The target is the flagellar protein FliL from Gammaproteobacteria.

Target sequence: MRFAAINLLLALSLMLAPAGTPPAQASSDVFYIPLQPAFVTNYGGPGRLKYVKVDMTVMVEGARAATAVEQQMPLIRNTIVLNLARQNENNVVTASGQERIRQQMLQVLQEAMEREVGQPVIREVLFTNFIFQN

Starting minibinder sequence: MEEKRKKAIKYLREAAEELAELYKNGEISAEQALSTLALVHLTYPRIYLGGPDEELTKEYEKIKEKLKEALQ

The two are predicted to dock like this:
């Protein structure tokens, strides 16, 4: 009896024989979208201007989400630049700080997209390069 | 196109407003606020407008002056 394997998954067995495609076609394709060019901006608050360069990629699910990212690129890049500008030196120069920036960046981007297009859209933020000069 | 330009102007204005708030909260310096606004402005012609845009530049100068007032 494998009826639960279709859409109900009540059996929830590892015997996930493909019974069809209905729910699976609603999601699936993952898109990694590089945000080019890299982000160069100031950080560190009062005092001497210091520079950070960040290469970023965002991950989304579905072609509609990928299109939304392309259409909202000015909002996305603006949000990133402003979030980087507010970071203190400790967040920029340490690995744990950079991970906090990445998590915060995901949150602020999701909030911006929710406001603009009604959905968070972005599932993950990746820093593919993170260079700072102090 | 006009809609892309309007959107770029909108986000540039919003960026200036947020930069003014960050300054008032002590999170950034006045120099950092102005430098960041300039970087945001330089990005929009490349991404959305395909080159220099006279109207965007005109609005940027107005927005920059308003930001300068908020920084004083």
């Amino acid at each position: 009896m494998r009826f639960a394997a279709i859409n109900l998954l009540l059996a929830l067995s590892l015997m996930l024989a493909p019974a069809g495609t209905p729910p699976a076609q609603a999601s699936s394709d993952v898109f990694y979208i590089p945000l080019q060019p890299a982000f160069v901006t100031n950080y560190g608050g009062p005092g001497r201007l210091k520079y950070v360069k960040v290469d970023m990629t965002v991950m989304v699910e579905g072609a509609r989400a990928a299109t939304a990212v392309e259409q909202q690129m000015p909002l996305i890049r603006n949000t990133i630049v402003l979030n980087l500008a507010r970071q203190n030196e400790n967040n920029v120069v340490t690995a744990s700080g950079q991970e906090r920036i990445r998590q915060q960046m995901l949150q602020v981007l999701q909030e911006a997209m929710e406001r603009e297009v009604g959905q968070p859209v972005i599932r993950e933020v990746l820093f593919t390069n993170f260079i700072f000069q102090n | 196109m006009e809609e892309k330009r309007k959107k770029a102007i909108k986000y540039l204005r919003e960026a200036a407003e947020e930069l003014a708030e960050l300054y008032k909260n002590g999170e950034i310096s006045a120099e950092q606020a102005l430098s960041t606004l300039a970087l945001v402005h330089l990005t929009y012609p490349r991404i959305y407008l395909g080159g220099p845009d006279e109207e965007l530049t005109k609005e940027y100068e107005k927005i920059k002056e308003k930001l300068k007032e908020a920084l004083q």

All structures and binding changes described here are computational predictions, not experimental observations.

## Variant 1: L22->F

What happens to predicted affinity for the target when L22->F is introduced into the starting binder's first helix?

Result: Predicted affinity rises. Leucine rests against target R86, while phenylalanine keeps that contact and also reaches target L82. The larger ring probably buries more nonpolar surface. This variant becomes the baseline.

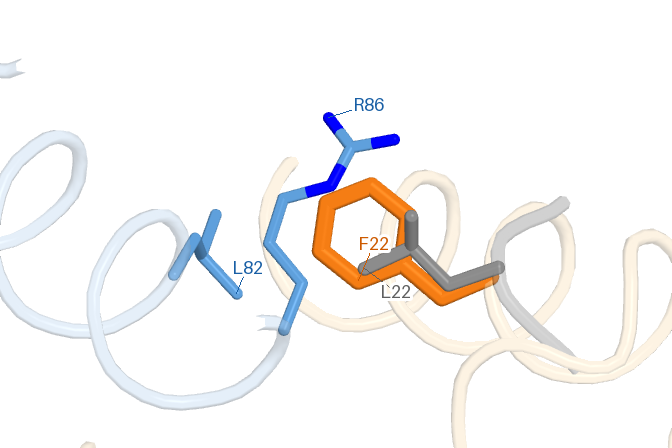
L22->F beside target L82 and R86, with the old side chain gray, the new one orange and target residues blue. Dashes in these pictures mark polar contacts in a single prediction; the text goes by what most predictions agree on, which may be fewer bonds.

## Variant 2: Positions 18, 32, 35 and 46

Does combining E18->D, Q32->E, S35->T and R46->I compromise predicted binding relative to the baseline?

Result: Yes, severely, and the model cannot place the binder reliably. In the baseline, binder E18 lies against target L82, while binder Q32 and S35 hydrogen-bond to the target's A85 backbone and N42, respectively. Glutamate cannot replace glutamine as a hydrogen-bond donor, which may contribute, but no mutation is tested alone. The baseline stays.

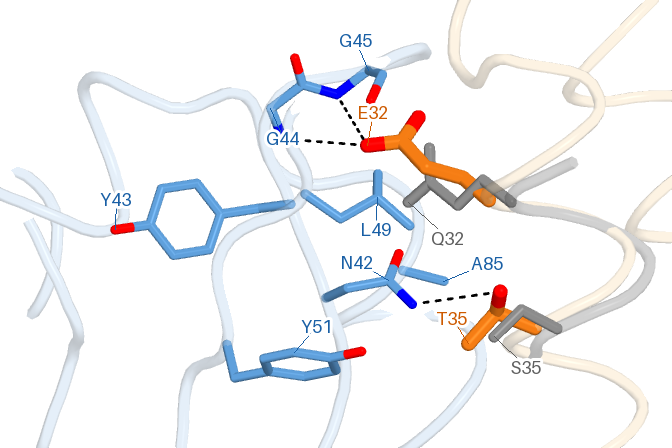
Q32->E and S35->T with target N42, L49 and A85.

## Variant 3: K7->I and G26->A

Quick sanity check on K7->I with G26->A: gain, loss, or wash?

Result: A predicted wash. Binder K7, in the first helix, only grazes target Q71 and Q72, and isoleucine finds no lasting partner. Loop position 26 brushes target P46 either way. Little contact seems to be at stake, and neither mutation is kept.

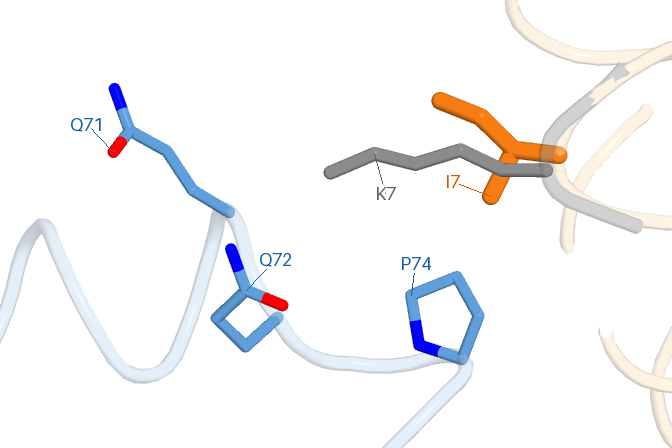
K7->I with target Q71, Q72 and P74.

## Variant 4: Positions 11, 15, 31 and 47

How does modelled affinity respond to Y11->V, A15->E, E31->F and I47->Q together?

Result: Modelled affinity falls sharply, and no trustworthy complex emerges. The original residues span the interface, meeting the target at P74 and L75, at L82, at L49, and at P37 and R77, respectively. Removing a ring and putting charge beside a leucine could both hurt, but the causes cannot be separated. The baseline stands.

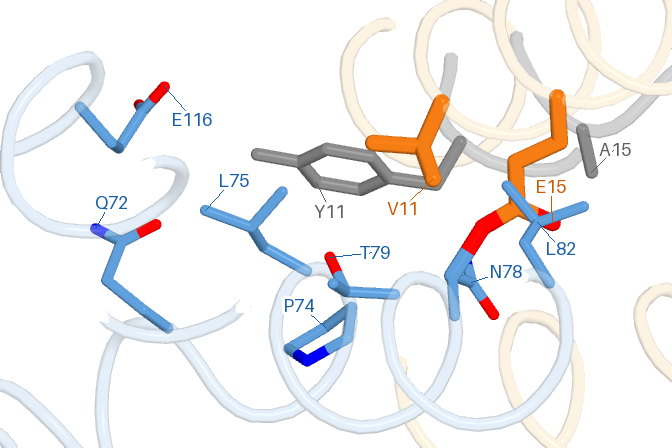
Y11->V and A15->E with target P74, L75, N78 and L82.

## Variant 5: Positions 15, 22, 35 and 39

Do A15->M, F22->I, S35->T and L39->R compromise computed binding?

Result: Yes, they do. Methionine extends from target L82 to N78 and V81, but isoleucine only skims target L82 and R86. Threonine loses the hydrogen bond to target N42, and arginine meets target V40 instead of T41. These losses may outweigh the added contact. The set is dropped.

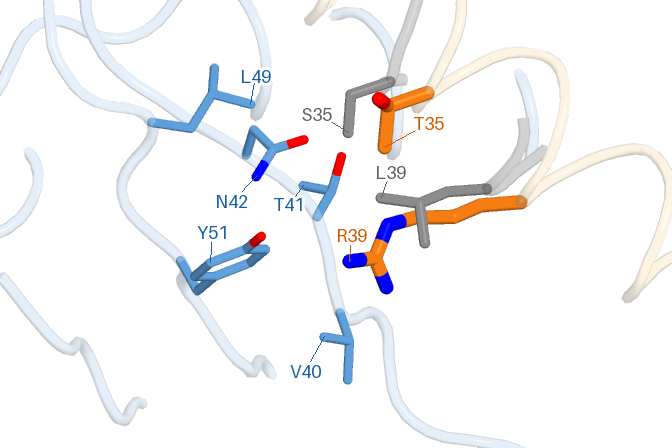
L39->R and S35->T with target V40, T41 and N42.

## Variant 6: Positions 7, 11, 43 and 47

Taken together, are K7->R, Y11->F, T43->D and I47->T a gain, a loss, or a wash?

Result: A predicted gain. In the first helix, arginine hydrogen-bonds to target Q72 and the Q71 backbone and forms a salt bridge with target E116. In the second, aspartate pairs with target R77, where binder T43 had no stable partner. Binder F11 and T47 preserve their predecessors' contacts. Charge pairing is a plausible explanation, though no mutation is isolated. All four enter the baseline.

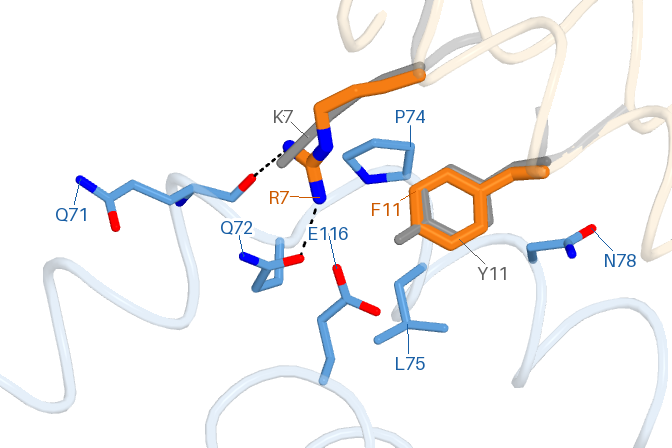
Y11->F and K7->R with target Q71, Q72, P74, L75 and E116.

## Variant 7: A15->V and R46->W

What happens to predicted affinity when A15->V and R46->W are introduced?

Result: Predicted affinity falls. Tryptophan removes a positive charge near target R77 but gains no lasting contact. Valine touches target N78 as well as L82, while hydrogen bonds to target Q71, N78 and G45 disappear elsewhere. Its branched side chain may nudge the binder out of position. Neither mutation is kept.

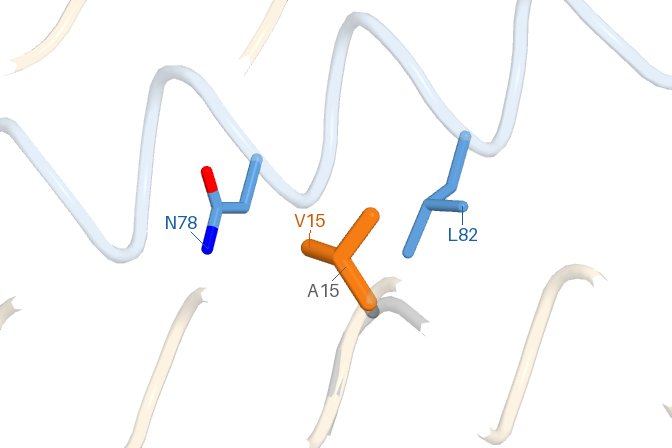
A15->V with target N78 and L82.

## Variant 8: E27->S

Does E27->S, in the binder's loop, compromise modelled binding?

Result: Yes, it does. Glutamate forms a salt bridge with target R86, which short, neutral serine hardly reaches. Losing that pair probably costs more than a new contact between binder T36 and target A85 repays. The baseline keeps E27.

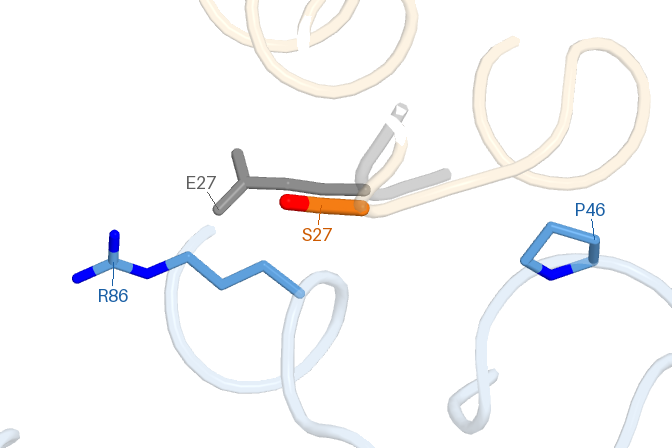
E27->S with target P46 and R86.

## Variant 9: L39->I

Quick check on L39->I in the second helix: gain, loss, or wash?

Result: A computed gain. Both isomers lie against target T41, so the direct contact does not explain it. Nearby, binder S35 and T36 gain contacts with target L49 and A85, although binder Q32 loses its hydrogen bond to A85. The different branching may seat the helix better. I39 joins the baseline.

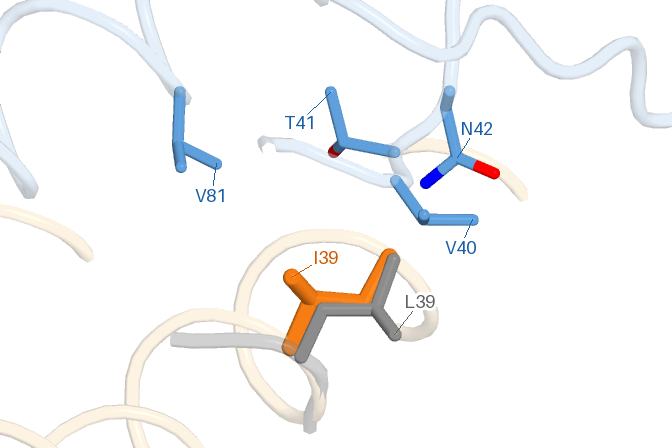
L39->I with target V40, T41, N42 and V81.

## Variant 10: Positions 18, 22, 27 and 35

Where does predicted affinity go with E18->R, F22->A, E27->L and S35->A?

Result: Predicted affinity drops steeply. The binder gives up its ring against target L82 and R86, its salt bridge to R86 and its serine hydrogen bond to target N42. Arginine also brings positive charge near target R115. The damage is probably cumulative, and the baseline is unchanged.

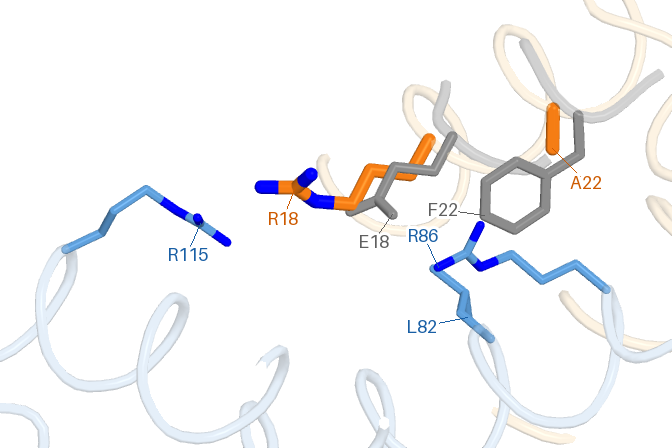
E18->R and F22->A with target L82, R86 and R115.

## Variant 11: A15->P and E31->N

Does pairing A15->P with E31->N compromise predicted binding?

Result: Yes, greatly. Position 15 trades target L82 for N78, and proline, lacking a backbone NH, may distort the first helix. In the second helix, asparagine scarcely reaches target L49, which the longer glutamate leans on. Either change could be responsible, and both are discarded.

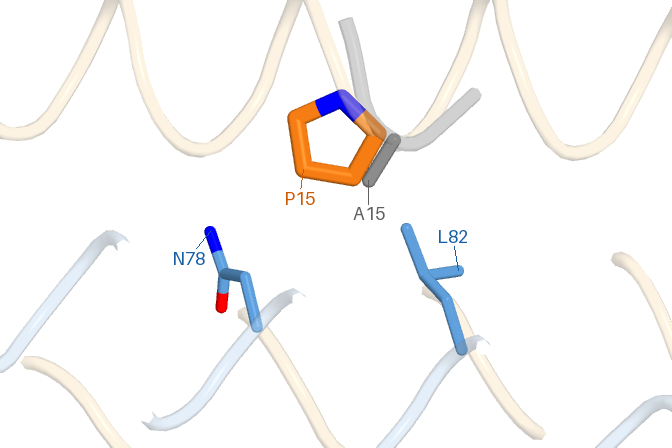
A15->P with target N78 and L82.

## Variant 12: E31->G and D43->E

Is E31->G with D43->E a gain, a loss, or a wash?

Result: A large predicted loss. Glycine gives up the contact with target L49 and may loosen the second helix. Binder E43 retains the salt bridge to target R77 but not aspartate's close packing. Preserving that charge pair is not enough in this combination, so the baseline stays.

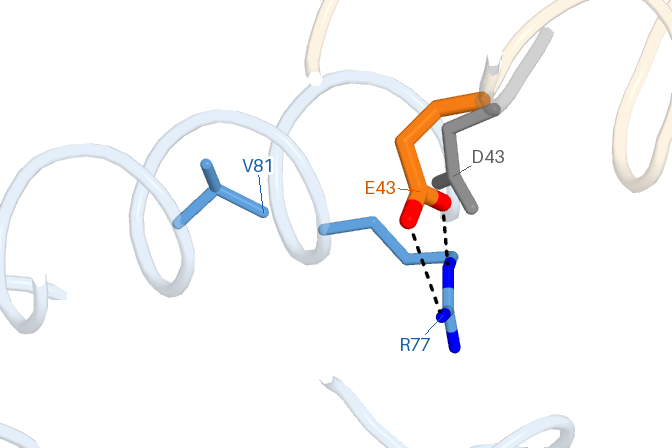
D43->E with target R77 and V81.

## Variant 13: A15->D

What happens to computed affinity when A15->D is introduced alone?

Result: Computed affinity falls sharply. Aspartate still touches target L82 and even adds a hydrogen bond to target N78, so the contacts alone do not explain this. A likely cost is stripping water from a charged group in a snug, partly nonpolar site. The binder keeps A15.

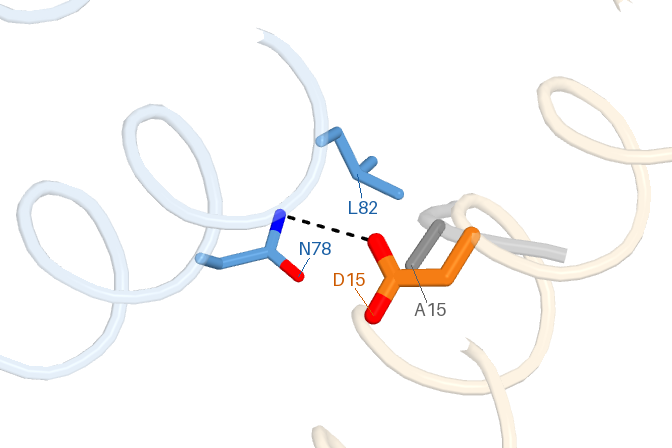
A15->D with target N78 and L82.

## Variant 14: I28->D

Does the loop mutation I28->D compromise modelled binding?

Result: Yes, severely. Isoleucine lightly touches target G45, P46, A85 and R86, whereas aspartate holds none of them. Elsewhere, binder F22 leaves target L82, binder E27 loses its salt bridge and binder S35 its hydrogen bond, while other contacts form. This rearrangement suggests that isoleucine supports the loop's shape. I28 stays.

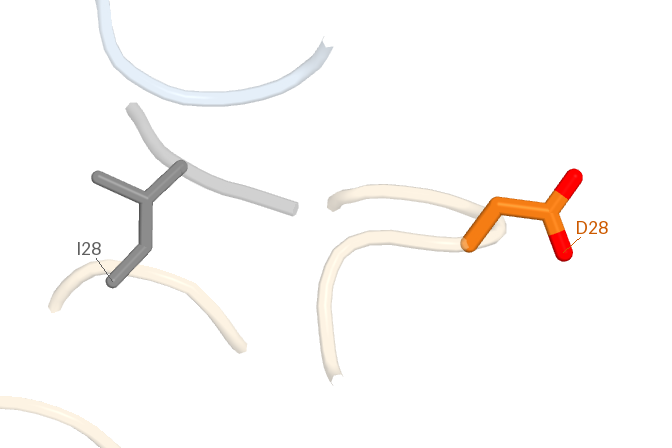
I28->D with the old binder laid onto the new pose and no target residue close enough to draw.

## Variant 15: E18->K

Quick sanity check on E18->K: gain, loss, or wash?

Result: A predicted loss. Either side chain can lie along target L82 from the first helix, but lysine places positive charge near target R115, as arginine does in variant 10. Repulsion is the likely cause, and the baseline retains E18.

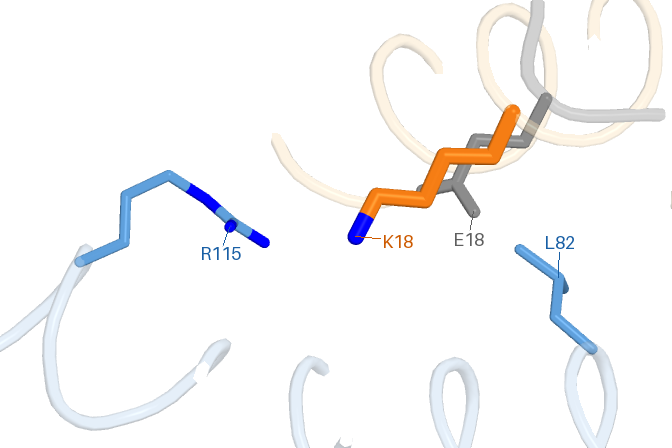
E18->K with target L82 and R115.

## Variant 16: L19->M and F22->Q

How does predicted affinity change with L19->M and F22->Q?

Result: Predicted affinity falls a long way. Methionine preserves the contact with target L82, but glutamine touches only target R86, and contacts also vanish along the binder's second helix. Losing the ring's cover over L82 would fit variant 1, though methionine may share the blame. Neither is carried forward.

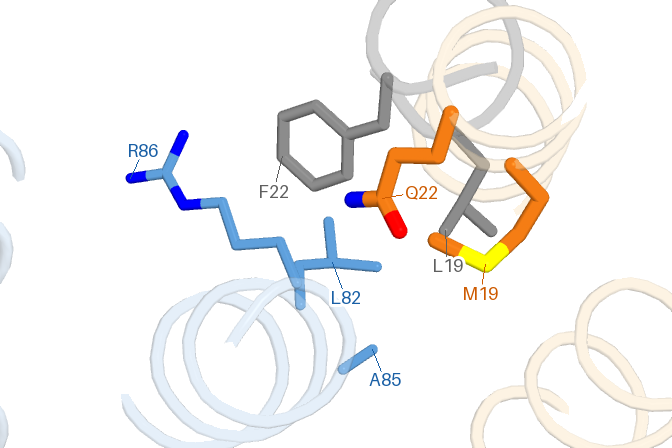
F22->Q and L19->M with target L82, A85 and R86.

## Variant 17: Q32->N and S35->N

Do Q32->N and S35->N, in the second helix, compromise computed binding?

Result: No, they are a predicted improvement. Binder N32 keeps glutamine's hydrogen bond to the target's G45 backbone and adds bonds to target N42 and the G47 backbone. Binder N35 bonds to N42 as serine did and also nestles against it. Short amides, which both donate and accept hydrogen bonds, seem to suit this polar patch, though their separate contributions are unknown. Both join the baseline.

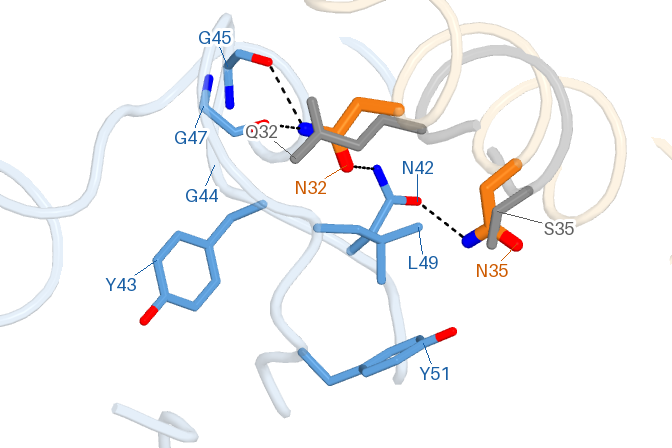
Q32->N and S35->N with target N42, G45, G47 and L49.

## Variant 18: F11->M

Is F11->M a gain, a loss, or a wash?

Result: A predicted wash. Methionine still covers target P74 and L75, although the backbone hydrogen bond to target N78 and contacts with target E116 are lost. Nonpolar coverage may matter more here than the ring itself. The baseline keeps F11.

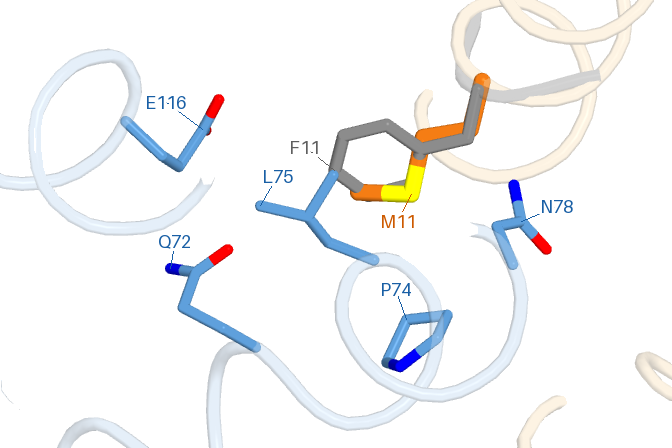
F11->M with target P74, L75, N78 and E116.

## What FliL wants from a binder

The best design carries K7->R, Y11->F, L22->F, Q32->N, S35->N, L39->I, T43->D and I47->T, and is predicted to bind far better than the start.

Final sequence: MEEKRKRAIKFLREAAEELAEFYKNGEISAENALNTLAIVHLDYPRTYLGGPDEELTKEYEKIKEKLKEALQ

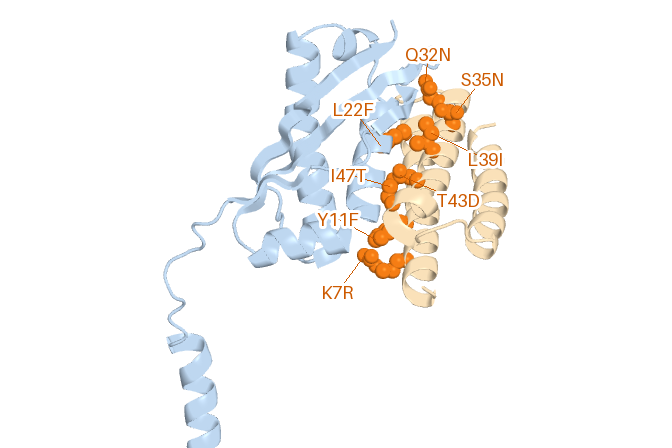
The final complex, with the target pale blue, the binder pale orange and side chains that differ from the start as orange spheres.

The predictions favor nonpolar cover for the target's exposed helical surface. Binder A15, L19 and F22 surround target L82, phenylalanine or methionine at position 11 covers target P74 and L75, and binder I39 meets target T41 and V81. Binder I28 appears to brace the loop.

Around that core, they favor matched polar groups: acidic binder E27 and D43 opposite target R86 and R77, and binder R7 and K10 facing target Q72 and E116. Asparagines at 32 and 35 engage target N42 and the adjoining loop, while binder E31 rests on target L49. Of these polar choices, only E27 is tested alone.

The predictions argue against positive charge at binder position 18, aspartate at 15 or 28, and removing the acid at 27. Less directly, the combined mutations discourage proline or extra bulk at 15, giving up the ring at 22, and shortening the side chain at 31.